# Designing a minibinder for YusO

The target is the putative HTH-type transcriptional regulator YusO from Clostridium.

Target sequence: MESKVKCEPCDKFITYWLRVIYRNMTNLHNSKLAKYGLTTSQVGVLVHLWIEDGLTQKEIAEELQLRPASITGLVNTLVSKGWIDRREDTKDARINRIYLTEEGKNIRIKCMSANDEIEEILSNGFSKEEKELMLCWLKKLNKNLL

Starting binder: MSRAERRLRRELYRAAKRLLRKAAERYGMPVSEEEIEELARRIAREAAGKGPRAYPILVQYLYYFLSLAARLQRRR

Predicted starting complex, target first:
Amino acid sequence: MESKVKCEPCDKFITYWLRVIYRNMTNLHNSKLAKYGLTTSQVGVLVHLWIEDGLTQKEIAEELQLRPASITGLVNTLVSKGWIDRREDTKDARINRIYLTEEGKNIRIKCMSANDEIEEILSNGFSKEEKELMLCWLKKLNKNLL
Amino acid sequence: MSRAERRLRRELYRAAKRLLRKAAERYGMPVSEEEIEELARRIAREAAGKGPRAYPILVQYLYYFLSLAARLQRRR
């Protein structure tokens, strides 16, 4: 099986370019996040805390549909990175809640900056008017698929 | 659509709507309740078709929504 075969006439098709762009954009985004050592499961935990801080481990596991053993390992890793802390609930000391540290809040900002960087890279070489027209065309393509 | 997929779709819709509302409130997003409900329905429809991989899809949409929030806050 050949590891690499180029389809020379494929560049005439919208579908070809959409697939290539999506793959390249996804790879670039993942490369930017990899600098922080983030796994998909770790991102899932952080996303929920960025939305709603102070969840219990059980609540996070339920949101992610993960078993208790799986969430324990994820939480321990994020604590060791300094991004989250466990704290006892103020009303029930038997309950531990998970909070973002300042570093855990900062990693959100870094992750979101990666998205802006990709938008800037995609937009390079286009005027404001060209970008607006391209967005119109992309919306039309999407509507045709609905 | 199977009974299991329909149940998952309802669960995903409720989760997505709740989390989008909380994110919008926390980060001051200028989105209407109608827009939140439409996005939640789209997420649920797309993710429910993925079976066991549905919740990673939900996470991806939440991540994108938070990215939009961060972009809007920087412009202010």

Every structure and binding outcome here is a computed prediction, and none was measured.

## Helix 1 at the target's E52

Binder K22 lies against target E52 and forms a salt bridge with it. Does K22E make a better or a worse predicted binder?

A much worse one, with no reliable pose. Replacing an attraction with two neighbouring negative charges probably explains the loss. The starting binder remains the working design.

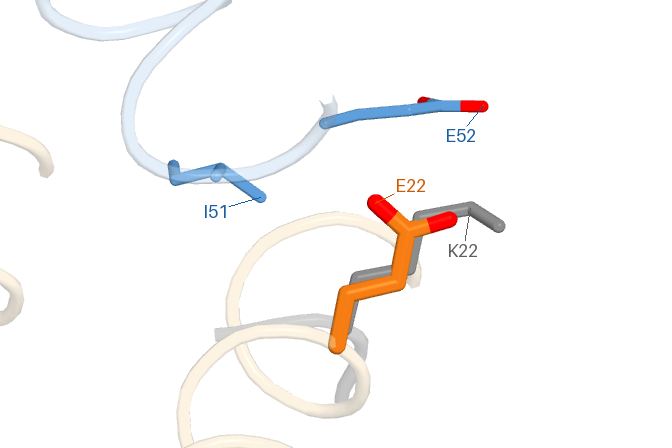
K22E, overlaid on the earlier pose beside target I51 and E52, with the old side chain gray, the new one orange and target residues blue. These views use one predicted model apiece and draw its polar contacts as dashes; the discussion ignores those that don't recur across predictions.

## The start of helix 3

Binder Y55 rests on target Q65. Would the Y55A candidate be preferred over the working design?

Yes, it is predicted to bind better. A55 touches target L64 and Q65, and its backbone hydrogen-bonds to Q65. Removing the ring may let the helix settle closer. Y55A is carried forward.

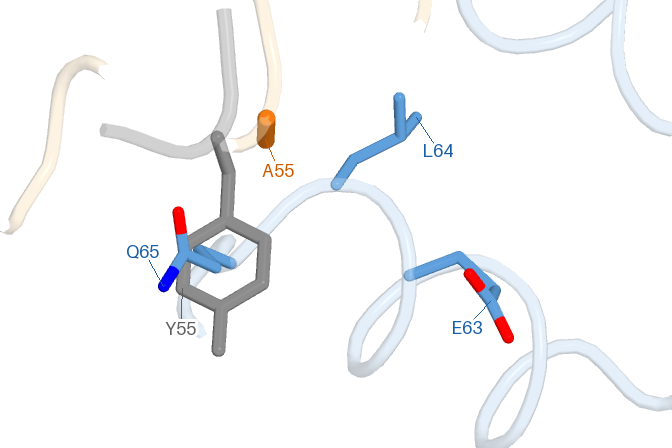
Y55A beside target E63, L64 and Q65.

What happens to predicted affinity when A55E replaces that alanine, which contacts target L64 and Q65?

It falls sharply. E55 keeps L64 and hydrogen-bonds to target H48, but loses Q65. The site seems to suit a small residue, and nearby target E63 may repel an acid. A55 stays.

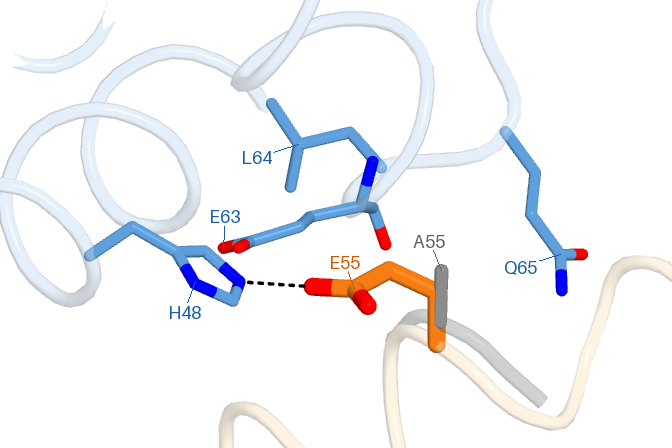
A55E with target H48, E63, L64 and Q65.

Binder L58 only grazes target H48 and E63. Is the binder expected to be better or worse with L58A?

Worse, so L58 stays. Alanine makes no lasting target contact. Leucine may fill space at the interface edge or support the binder's fold.

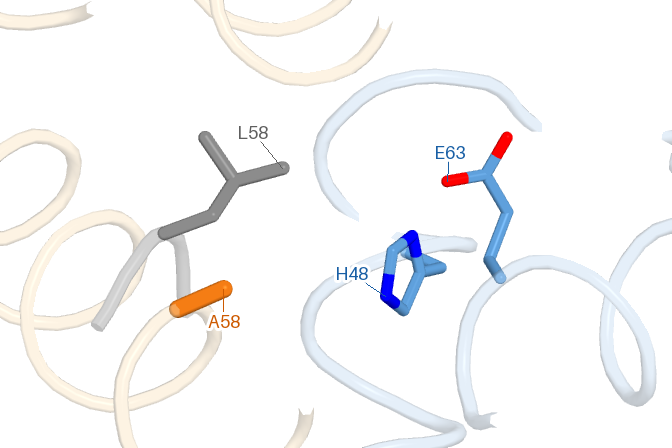
L58A near target H48 and E63.

Binder V59 sits against target G44. Would V59L be favored for engaging the target?

No, the working design is predicted to bind better. L59 reaches both G44 and V47, but binder Y63 loses its packing on target V47, W50 and C111. The longer side chain probably unsettles that neighbour.

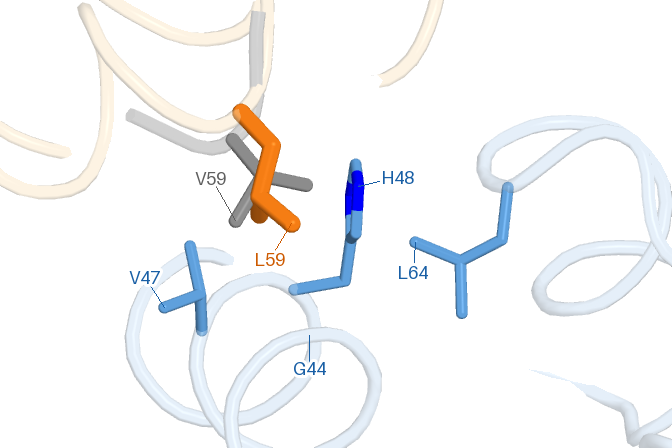
V59L among target G44, V47, H48 and L64.

How does predicted affinity respond to L58H, at the leucine that skims target H48 and E63?

It drops steeply, and no dependable pose emerges. Since both alanine and a polar ring do worse, the position likely needs hydrophobic bulk. L58 is retained.

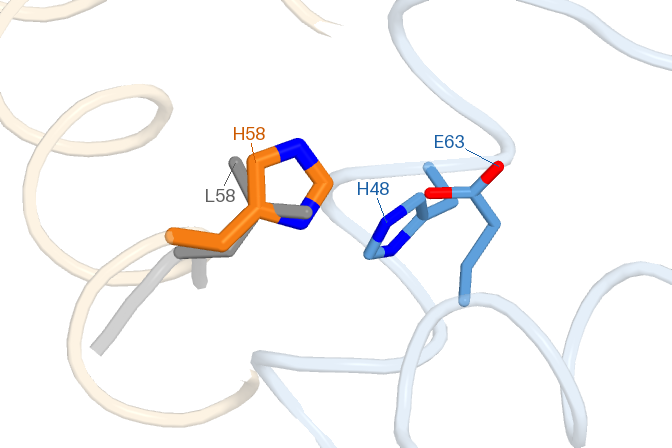
L58H near target H48 and E63.

## Helix 1 along the target's I51 and E52

Binder A23 nestles against target I51. Does A23M improve or weaken modelled binding?

It weakens it greatly. M23 still touches I51, but binder L66 shifts from I51 toward target V47 and M112, and binder Y63 loses target W50. Methionine appears to crowd a tight junction, so A23 stays.

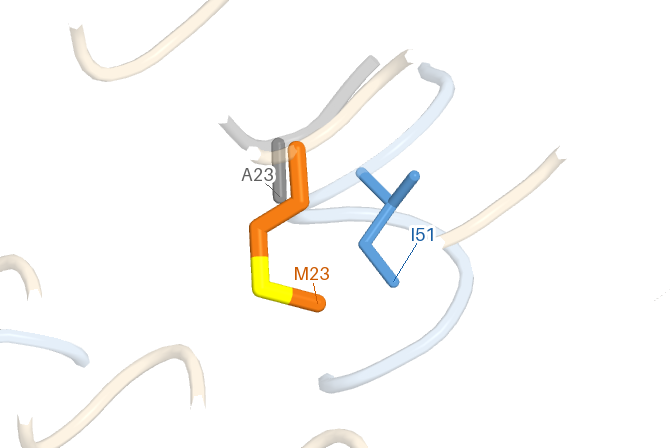
A23M against target I51.

Binder R18 forms salt bridges with target E52 and E63. Would R18H be preferred?

No, the working design keeps the predicted advantage. H18 offers only a hydrogen bond to E52. Shorter and mostly uncharged, histidine probably cannot span the two acids as arginine does.

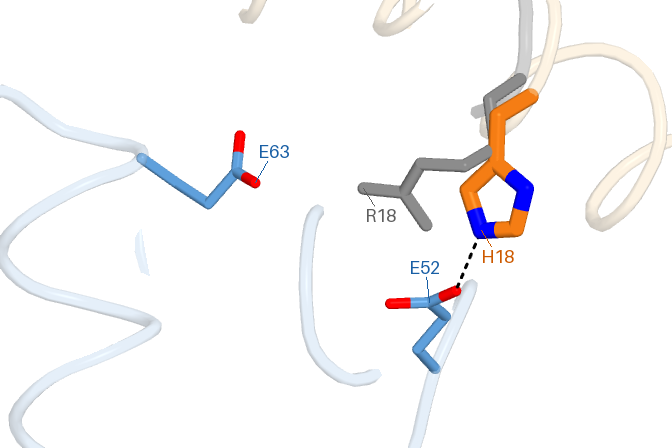
R18H with target E52 and E63.

## The two ends of helix 3

Binder A70 touches target M112. What happens to predicted affinity with A70Y?

It rises. Y70 spreads across target I109, M112, S113 and D116, apparently covering surface that alanine could not reach. A70Y joins Y55A in the working design.

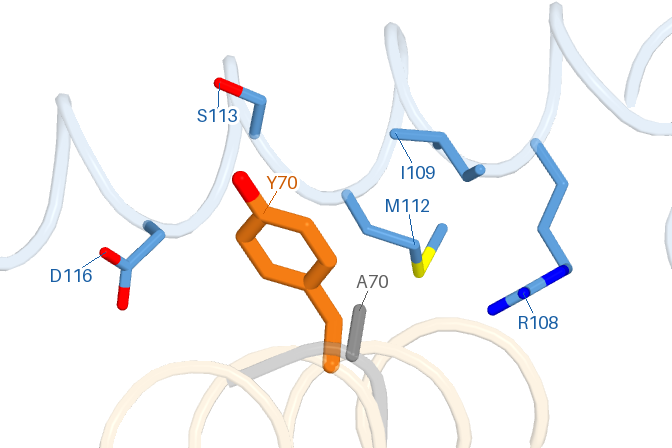
A70Y with target R108, I109, M112, S113 and D116.

Binder P52, in the loop before helix 3, brushes target Q65. Is P52N predicted to help or hurt?

Neither; binding stays comparable. Asparagine brushes Q65 just as lightly, suggesting that this position contributes little. P52 is kept.

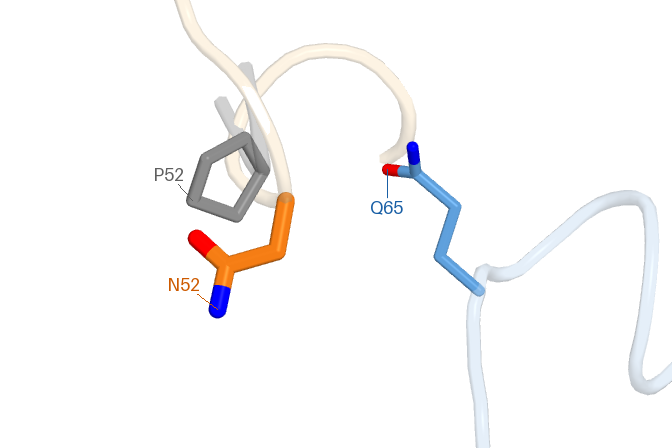
P52N near target Q65.

## Helix 1 around the target's W50 and I51

Binder R26 lies on target I51 and hydrogen-bonds to the backbone of target W50. Would R26I be favored over the working design?

No, it is predicted to bind worse. Isoleucine keeps the I51 contact but cannot supply the hydrogen bond, which may contribute to the loss. R26 stays.

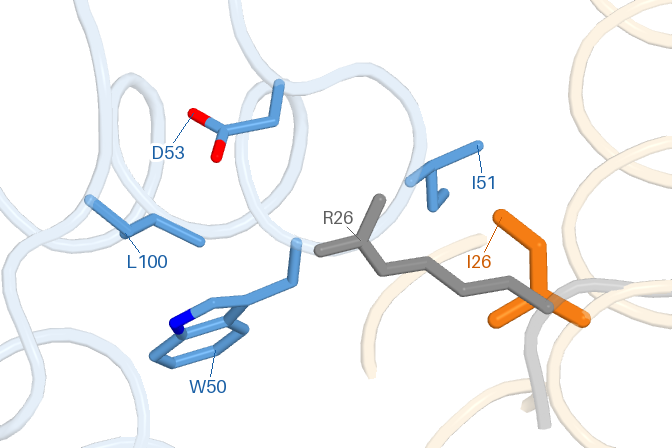
R26I with target W50, I51, D53 and L100.

What does R26V do to predicted affinity, replacing the same arginine at target W50 and I51?

Affinity holds about steady, and R26 is kept. Valine hardly reaches either residue and also lacks the hydrogen bond, so that bond alone cannot account for the isoleucine result. The contacts leave the difference unexplained.

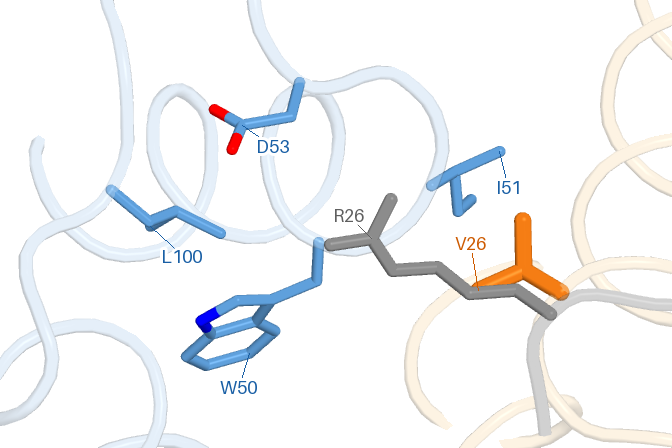
R26V with target W50, I51, D53 and L100.

Binder L19 now only skirts target H48, I51, E52 and E63. Does L19F give a better or a worse predicted binder?

A far worse one. F19 packs against target V47, H48 and I51, but binder R18 loses its salt bridge to E52, K22 its packing on E52, and A23 its contact with I51. The ring probably pushes helix 1 out of place, so L19 stays.

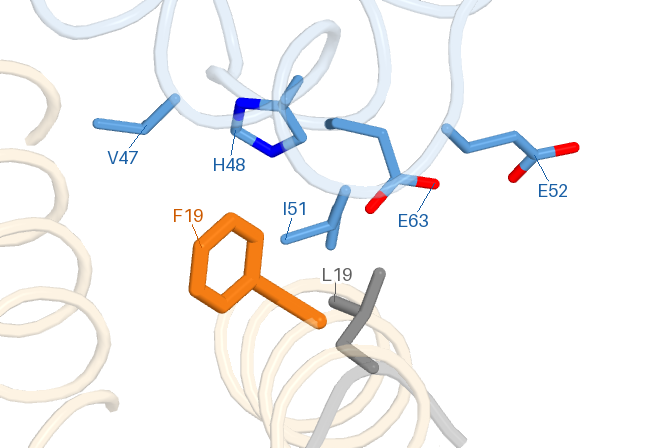
L19F among target V47, H48, I51, E52 and E63.

## The middle of helix 3, and helix 2

Binder S67 hydrogen-bonds to target N115. Would S67W be preferred for engaging the target?

Yes, it is expected to bind better. W67 lies across target M112, N115 and E119, and hydrogen-bonds to D116 and the M112 backbone. Its broad ring and polar NH seem well suited to this mixed surface. S67W enters the working design.

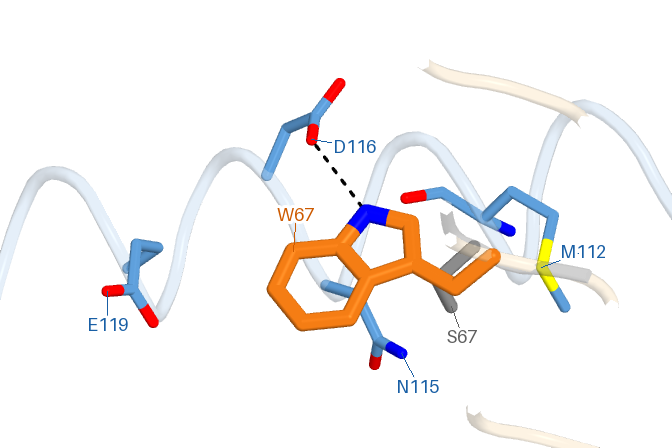
S67W with target M112, N115, D116 and E119.

Binder Y63 contacts target H29, V43, V47, W50, C111 and M112, hydrogen-bonding to H29 and the C111 backbone. What happens to predicted affinity with Y63T?

It falls. T63 makes only glancing contact with target V47, M112 and N115. Threonine has a hydroxyl too, but is likely too short to fill the pocket or reach those hydrogen-bond partners. Y63 stays.

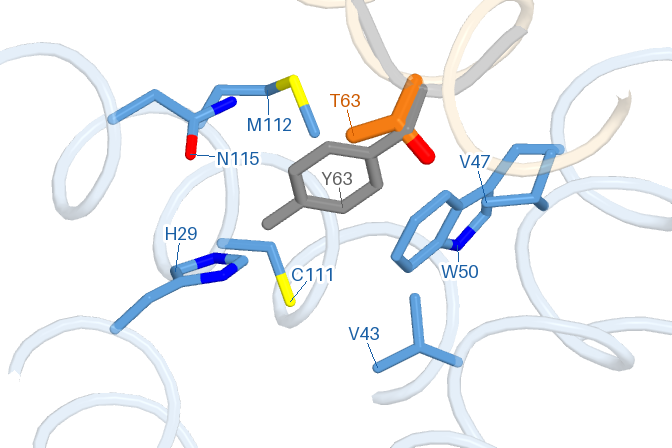
Y63T with target H29, V43, V47, W50, C111, M112 and N115.

Binder E46, on helix 2, has no persistent target contact. Does E46D make the predicted binder better or worse?

Neither. Aspartate preserves the charge and is equally out of contact, which probably explains the similar result. E46 is kept.

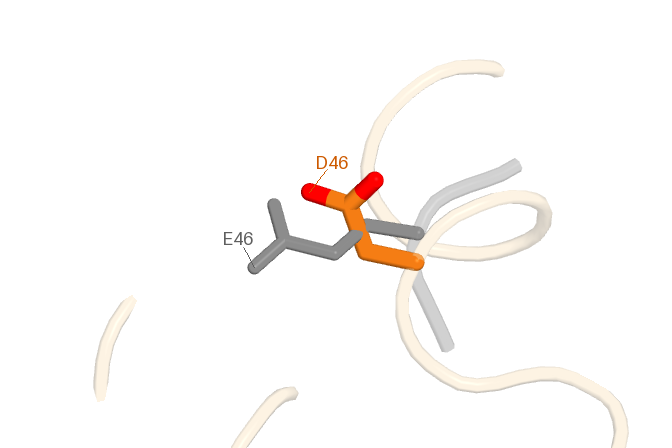
E46D, with no target residue close enough to draw.

## What the target asks of a binder

The best design is Y55A+A70Y+S67W, predicted to bind far better than the start, with a confidently modelled interface.

Final binder: MSRAERRLRRELYRAAKRLLRKAAERYGMPVSEEEIEELARRIAREAAGKGPRAAPILVQYLYYFLWLAYRLQRRR

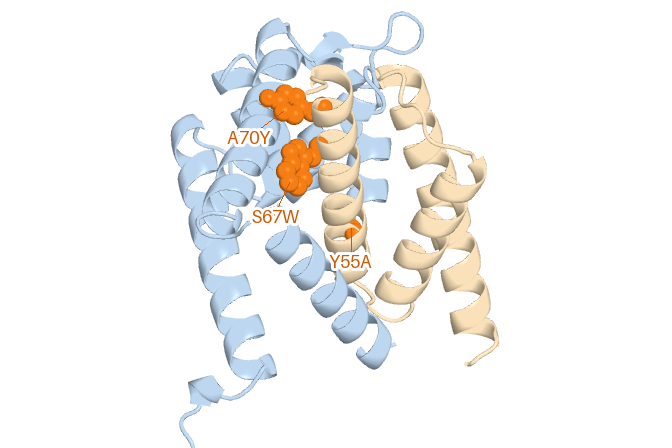
The final complex, with the target pale blue, the binder pale orange and the changed side chains as orange spheres.

The predictions favor a hydrophobic centre on binder helix 3. Y63 fills the pocket between target H29, W50 and C111, while binder V59, L62 and L66 cover target G44, V47, W50 and I51. Further along, large aromatics with polar groups are favored at binder positions 67 and 70, around target M112, beside a salt bridge from binder R71 to target D116. At the other end, position 55 does best as alanine and position 58 as leucine.

On helix 1, the predictions favor long, positive side chains at 18 and 22, facing the target's acidic E52 and E63. Binder Y27 contacts target W50 and R108, though no candidate tests it, and position 26 accepts arginine or valine better than isoleucine.

The models argue against acids at binder positions 22 and 55, shrinking L58 or Y63, and adding bulk at 19, 23 or 59, where a larger side chain appears to cost its neighbours their contacts.